Ranking Antibody Variants Against a Roadblock/LAMTOR2 Protein

The target is a Roadblock/LAMTOR2 domain-containing protein from Cyprinidae: MNEAEKAIKRIQAQKGVEGVIVVNAEGIPIESNLDHQHTLHYTYNFQQLLARTQRMMKDLDPQNEATLLDVQTEKNNILISTAKDYFMIAIKNSREGL

The starting antibody Fv has a heavy chain (HC) and a light chain (LC), each numbered sequentially: VH: QVQLQESGPGLVKPSETLSLTCTVSGFSEFFVDWHWVRQAPGKGLEWLGVIDFNGKTTYNTPFTSRLTISVDTSKNQFSLKLSSVTAADTAVYYCARGKFYVLEHWGQGTLVTVSS VL: EIVLTQSPDFQSVTPKEKVTITCRASQSVGLYLHWYQQKPDQSPKLLIKHASTLESGIPSRFSGSGSGTDFTLTINSLEAEDAATYYCQQGNSRHVTFGQGTKLEIK

Modelled complex:
Amino acid sequence: MNEAEKAIKRIQAQKGVEGVIVVNAEGIPIESNLDHQHTLHYTYNFQQLLARTQRMMKDLDPQNEATLLDVQTEKNNILISTAKDYFMIAIKNSREGL
Amino acid sequence: QVQLQESGPGLVKPSETLSLTCTVSGFSEFFVDWHWVRQAPGKGLEWLGVIDFNGKTTYNTPFTSRLTISVDTSKNQFSLKLSSVTAADTAVYYCARGKFYVLEHWGQGTLVTVSS
Amino acid sequence: EIVLTQSPDFQSVTPKEKVTITCRASQSVGLYLHWYQQKPDQSPKLLIKHASTLESGIPSRFSGSGSGTDFTLTINSLEAEDAATYYCQQGNSRHVTFGQGTKLEIK
């Protein structure tokens, strides 16, 4: 098991985590525990959302950037976090009704 | 190093079932997809089907009624069964391991001849 | 089904020349287009993934470009060992398809 797969397994073991996708700087998924079509669909859409968010941050505060997005829906949270060379999408099923 | 090796009979009679096994050795990954691809003599590559890490299969349209792909994780093996073969099924059969449908690792291939 | 059409089907080339092979998809495949090399009596070998990412161990004379429906594989200075058949493959869907292949021979 490679290190990225070990990381996904650890994150997946956290409460309510249903899916994890790791995406490289070019917007290509490099690890995912979701099926193929869902992986591509989430990657495309949340990459676009992250890009739009970073553009907004550059306009509002040019010396700053977004590091975490938390999209709260009726069913789940979708967390998009950034790292130097890639970003991660985590899908959590919120049973607590945050 | 990940290595894949096809095994099975090299000669199959018409109307019988072609049965192959791919044995995987070396570093094991969980979130992968397993493919069978064949190549008739002098022809191009023909994708047969896939089984993913969830056990979900997709088969190339001409083979949906004849093809079964399965995996045995306890043996690090995945298998192909192609029923009701004819001479048109004579080909080199490859197994391959994919990552998000990029076929990164291939077996050496095994020739299967369908003949009386 | 996503059909991949390669061009040319066959090309006889002189060493050191630049070679260009194209792959056209019947519908968009985004960046999920990959290139393979197959030498006579050998298994296919991955050259380029995701349109332009060179696989580890592949010489830098190989490059890829494109997105959507139109893709190109380039060999900038052909070597004798590059005589092979080249295939494109899409992974935009679970139903994988290959192009028909492009055979390169050395003059």

Every structure and binding effect described here comes from computation, not measurement.

What happens when HC F100Y adds a hydroxyl to the starting design, our first parent? The predicted effect is strongly negative. The phenylalanine lies against target P29, I30, E31 and S32, whereas the mutant cannot be placed reliably. This patch may accommodate a longer, more polar ring poorly.

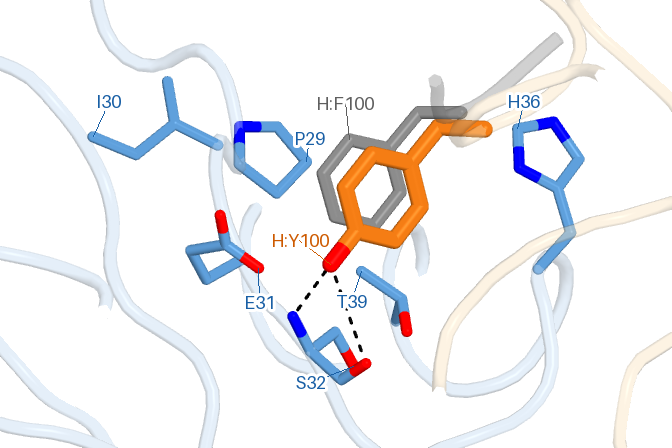
HC F100Y, with the old side chain gray, the new one orange, and target P29, I30, E31, S32, H36 and T39 blue. Throughout, dashed lines are the polar contacts of just the one model drawn; the text follows the consensus of the predictions, so the two can differ.

How do two conservative substitutions, HC F27Y and LC L31I, fare together? They are expected to hurt badly. HC F27 has no steady target contact, while LC L31 rests on target I28. With both changed, the binding mode becomes uncertain, and neither can be blamed alone.

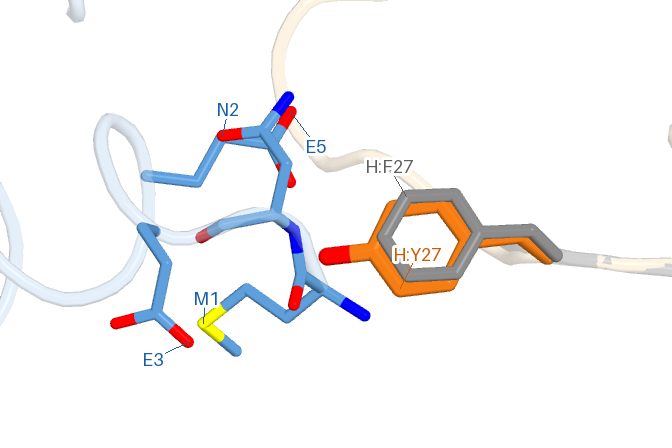
HC F27Y laid onto the parent's pose, near target M1, N2, E3 and E5.

What about reversing a charge with HC E29K? This mutant is far inferior by the score. The glutamate sits near the like charges of target E5 and E31, but it also touches E5 and hydrogen-bonds to target N2. Lysine gives no dependable complex, suggesting that local fit matters more here than charge alone.

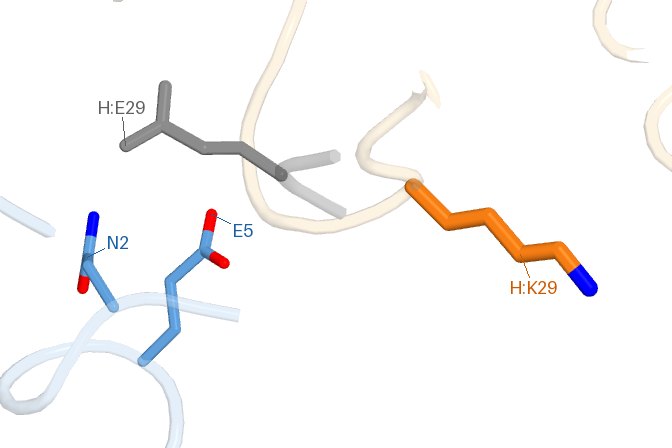
HC E29K laid onto the parent's pose, beside target N2 and E5.

Does adding a small side chain with LC G91S matter? It is expected to help, and the mutant becomes the parent. Both residues make a backbone hydrogen bond to target H36, so the contacts do not explain the gain. Serine, being less flexible, may steady the loop.

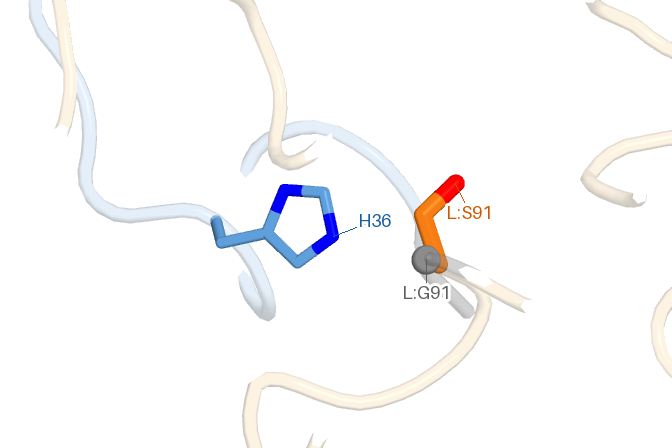
LC G91S beside target H36.

Where does pairing HC S28M with LC Y32N lead? The predicted effect is sharply negative. In the parent, HC S28 bonds backbone to backbone with target M1, and LC Y32 covers target P29 and L40. The mutant has no trustworthy placement. Losing the ring from that nonpolar patch is a plausible cause, though the pair does not isolate it.

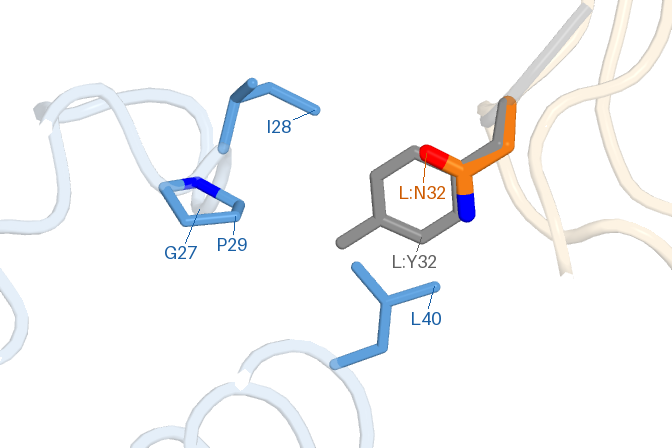
LC Y32N laid onto the parent's pose, with target G27, I28, P29 and L40.

Can leucine stand in for tyrosine in HC Y101L? The substitution is expected to hurt. Both side chains touch target H36, so the difference may lie in shape, with a flat ring meeting histidine better than a branched chain does.

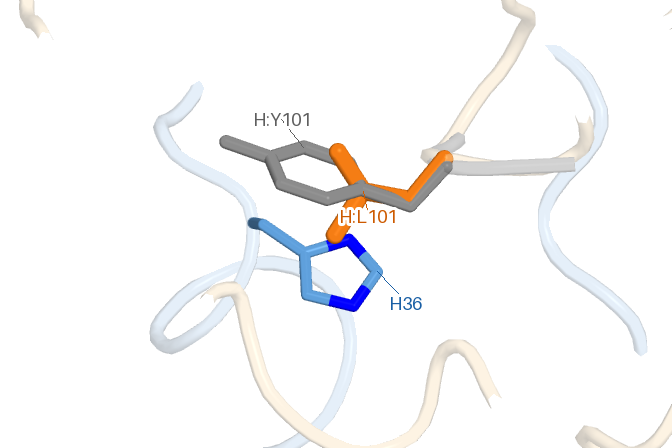
HC Y101L next to target H36.

What comes of trading a charge for a ring in HC K99F? By the score, the mutant is greatly inferior. Lysine forms salt bridges with target E5 and E31, and with phenylalanine no convincing complex emerges. This acidic patch probably needs a positive partner.

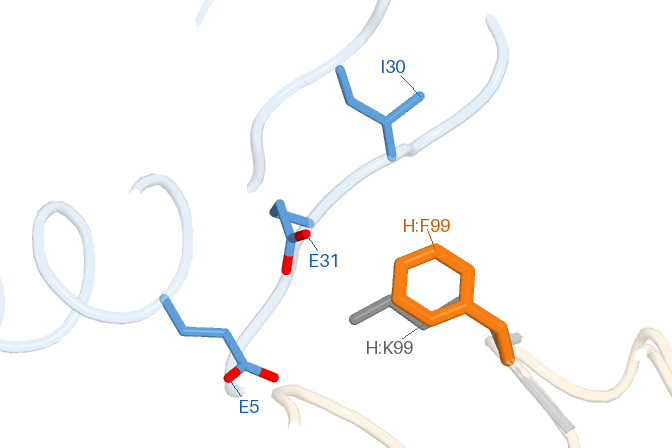
HC K99F laid onto the parent's pose, near target E5, I30 and E31.

How about LC H50I together with LC S91N? The pair is expected to hurt severely. LC H50 leans on target I28, and the LC S91 backbone bonds to target H36. The mutant's position is too uncertain to show which substitution does the damage.

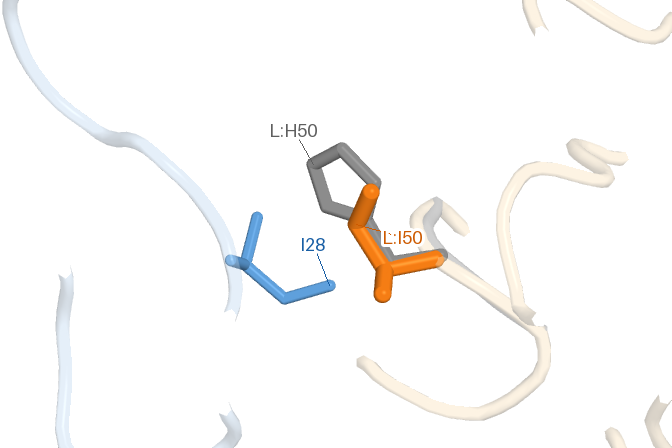
LC H50I laid onto the parent's pose, beside target I28.

What does shortening a long, charged side chain do in LC R94T? The predicted effect is positive, and we carry it forward. Arginine only grazes target H36 and Q37, whereas threonine settles against H36. Elsewhere, HC E29 is no longer close to target E31. A compact residue may fit here with less loss of freedom.

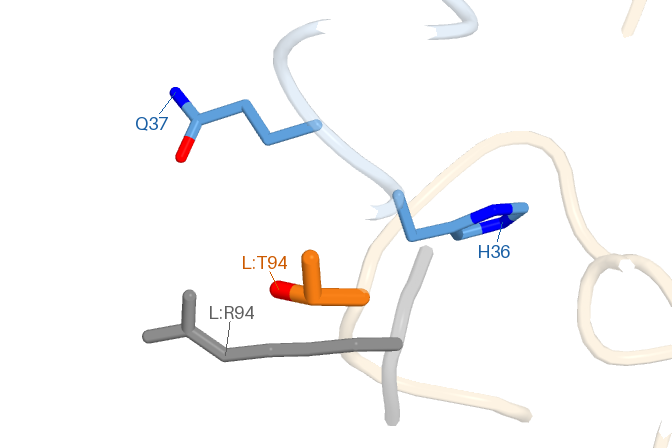
LC R94T with target H36 and Q37.

Is one hydrophobic residue as good as another in HC F53L? The mutant is inferior by the score. Phenylalanine reaches target N33 and L34, while leucine holds no lasting contact, probably for lack of reach. HC F31 gains contact with target S32 and the LC S93 backbone bonds to target H36, but LC T94 loses its hold on that histidine.

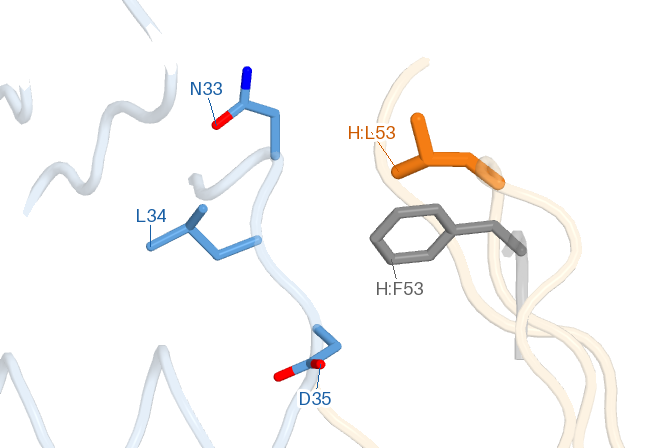
HC F53L near target N33, L34 and D35.

What would you expect from HC K99W? Its predicted effect is heavily negative. In the current parent, lysine pairs with target E31. Tryptophan cannot form that salt bridge and yields no reliable arrangement, which again points to a need for the charge, although bulk may also count.

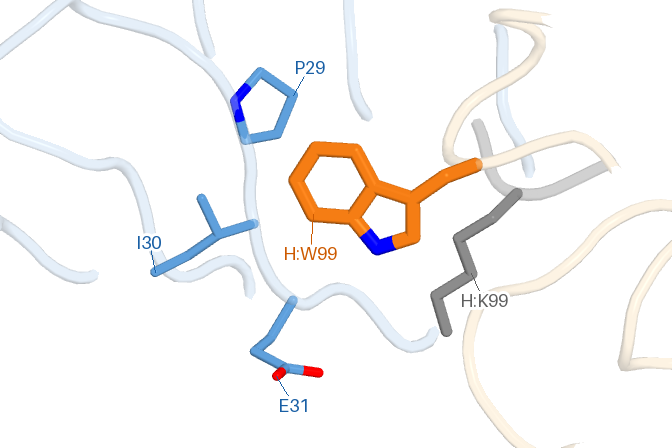
HC K99W with target P29, I30 and E31.

What if LC S91D introduces an acid? It is expected to hurt a great deal. Aspartate keeps the backbone bond to target H36 and adds both packing and another hydrogen bond there. Yet HC F100 loses target T39, LC L31 loses target I28, and LC T94 loses H36. The local gain seems to cost the wider fit.

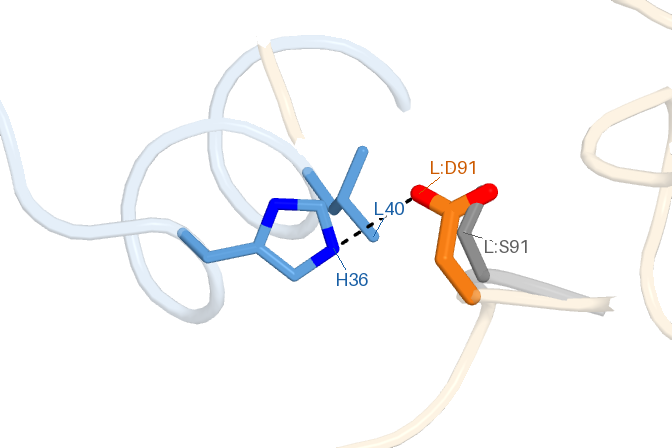
LC S91D beside target H36 and L40.

How does an aliphatic side chain serve in LC Y32I? The score ranks it as far inferior. Tyrosine spans target P29 and L40, but isoleucine makes no consistent contact. HC F100 also parts from target T39, and LC T94 from target H36. Hydrophobicity without the ring's reach appears insufficient.

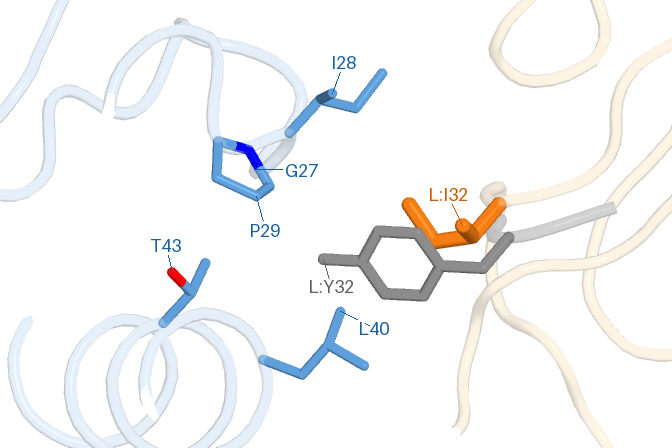
LC Y32I with target G27, I28, P29, L40 and T43.

Which way does HC F100L go? This mutant is superior by the score and becomes the parent. Phenylalanine touches target P29, I30, E31, S32 and T39, while leucine keeps only the nonpolar P29 and I30. HC F31 picks up target S32, and HC E29 again lies near target E31. Leucine may suit the hydrophobic patch without crowding its polar neighbours.

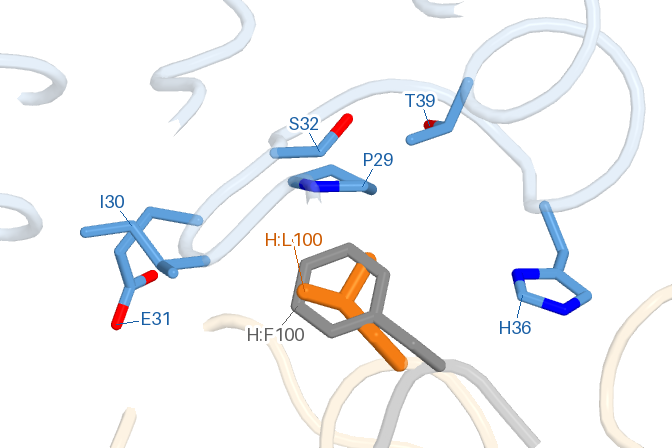
HC F100L among target P29, I30, E31, S32, H36 and T39.

What follows when two tyrosines change at once, in HC Y101S and LC Y32V? The predicted effect is large and negative. The parent's rings meet target H36 and target P29 and L40, respectively, and without them no credible complex is found. Earlier single substitutions suggest that both losses could contribute.

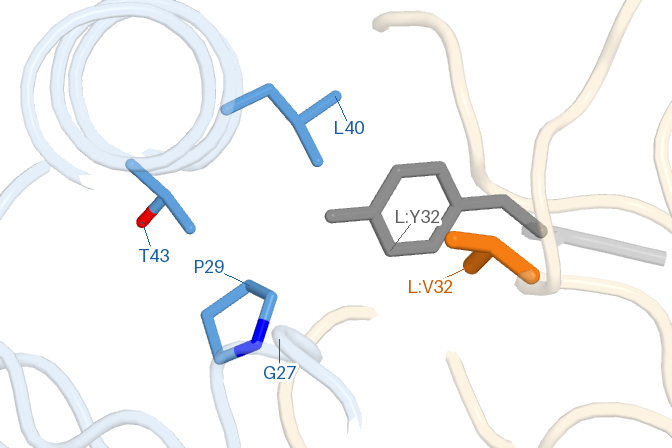
LC Y32V near target G27, P29, L40 and T43.

And if HC E29H is combined with HC L100Y? Together they are expected to hurt greatly. Histidine touches target E5, dropping glutamate's like-charge neighbours but also its bond to target N2. Tyrosine leaves target P29, lies along I30, E31 and S32, and hydrogen-bonds to E31 and the S32 backbone, while HC F31 loses S32. The new bonds apparently do not offset the losses, though the blame cannot be divided.

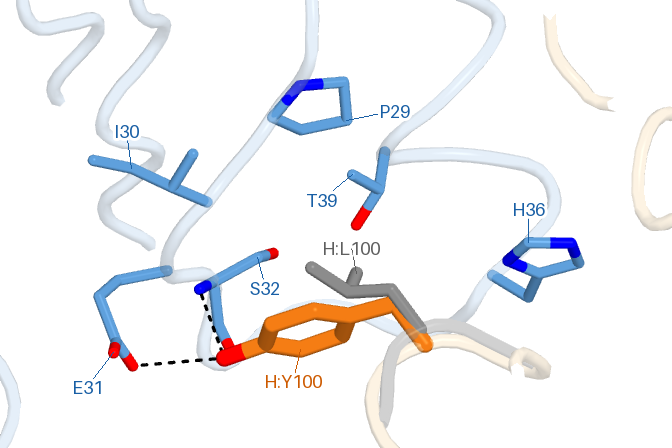
HC L100Y among target P29, I30, E31, S32, H36 and T39.

Does removing a hydroxyl with HC Y101F make a difference? The predicted effect is about neutral, so the parent keeps tyrosine. Either ring rests against target H36. Given the poorer result with leucine, the aromatic face seems to be what counts.

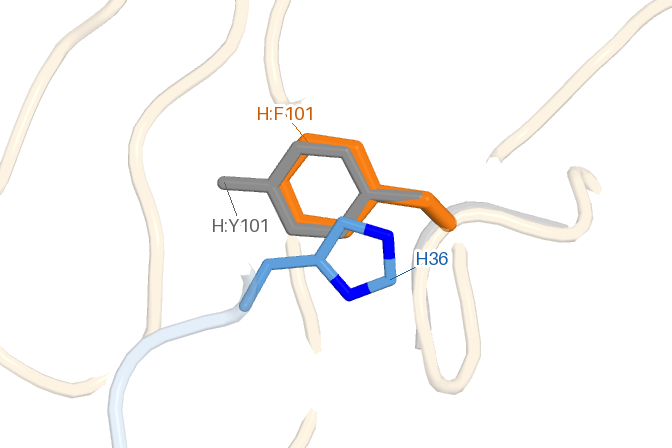
HC Y101F next to target H36.

What do HC F30L and LC G30Q do together? They are expected to help, and both are kept. Leucine retains the backbone bond to target E5 and the packing against E5 and K9, but gives up target M1. Glutamine reaches target Y44, where glycine had no stable contact. Meanwhile, HC K99 gains packing against target E31, HC F31 loses target K9, and HC E29 loses both its bond to target N2 and its closeness to E5. Either substitution could be responsible for the gain.

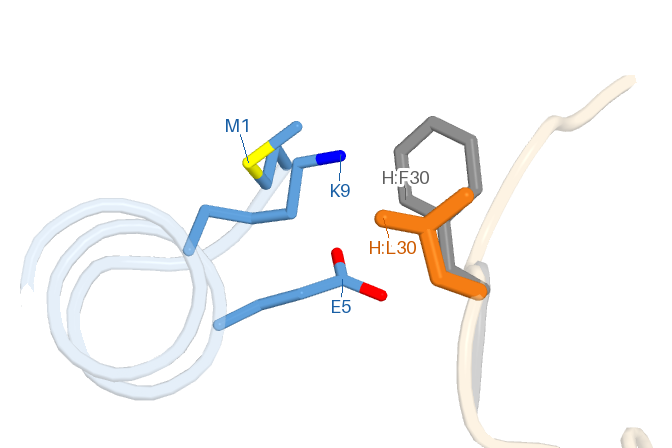
HC F30L with target M1, E5 and K9.

This last mutant is the best overall, carrying HC F30L and F100L with LC G30Q, G91S and R94T. It is far superior to the start by the score, and its interface is modelled with confidence: VH: QVQLQESGPGLVKPSETLSLTCTVSGFSELFVDWHWVRQAPGKGLEWLGVIDFNGKTTYNTPFTSRLTISVDTSKNQFSLKLSSVTAADTAVYYCARGKLYVLEHWGQGTLVTVSS VL: EIVLTQSPDFQSVTPKEKVTITCRASQSVQLYLHWYQQKPDQSPKLLIKHASTLESGIPSRFSGSGSGTDFTLTINSLEAEDAATYYCQQSNSTHVTFGQGTKLEIK

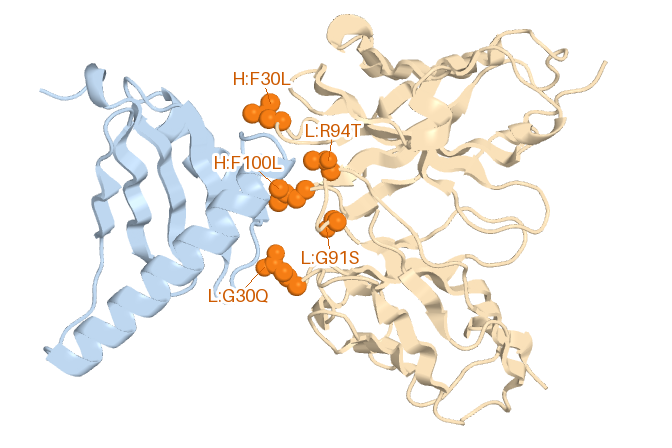
The final complex, with the target pale blue, the binder pale orange and the side chains that differ from the start as orange spheres.

So what does this target want from a binder? The predictions favor lysine at HC 99 to pair with target E31, and aromatic rings at LC 32 against target P29 and L40, at HC 101 against target H36, and at HC 53 against target N33. They prefer leucine at HC 100 for target P29 and I30, and small, neutral, polar residues at LC 91 and 94 around target H36. HC L30 and LC Q30 are favored as a pair. The modelled interface also includes HC F31 on target E5, I8, S32 and N33, LC L31 and H50 on target I28, and a salt bridge from HC K56 to target D35, though none of these is tested alone.

The predictions argue against tyrosine at HC 100, bulky rings at HC 99, lysine at HC 29, aspartate at LC 91, and aliphatic replacements for the favored rings. Overall, they favor side chains that preserve their neighbours' contacts over those that add hydrogen bonds at the expense of the surrounding fit.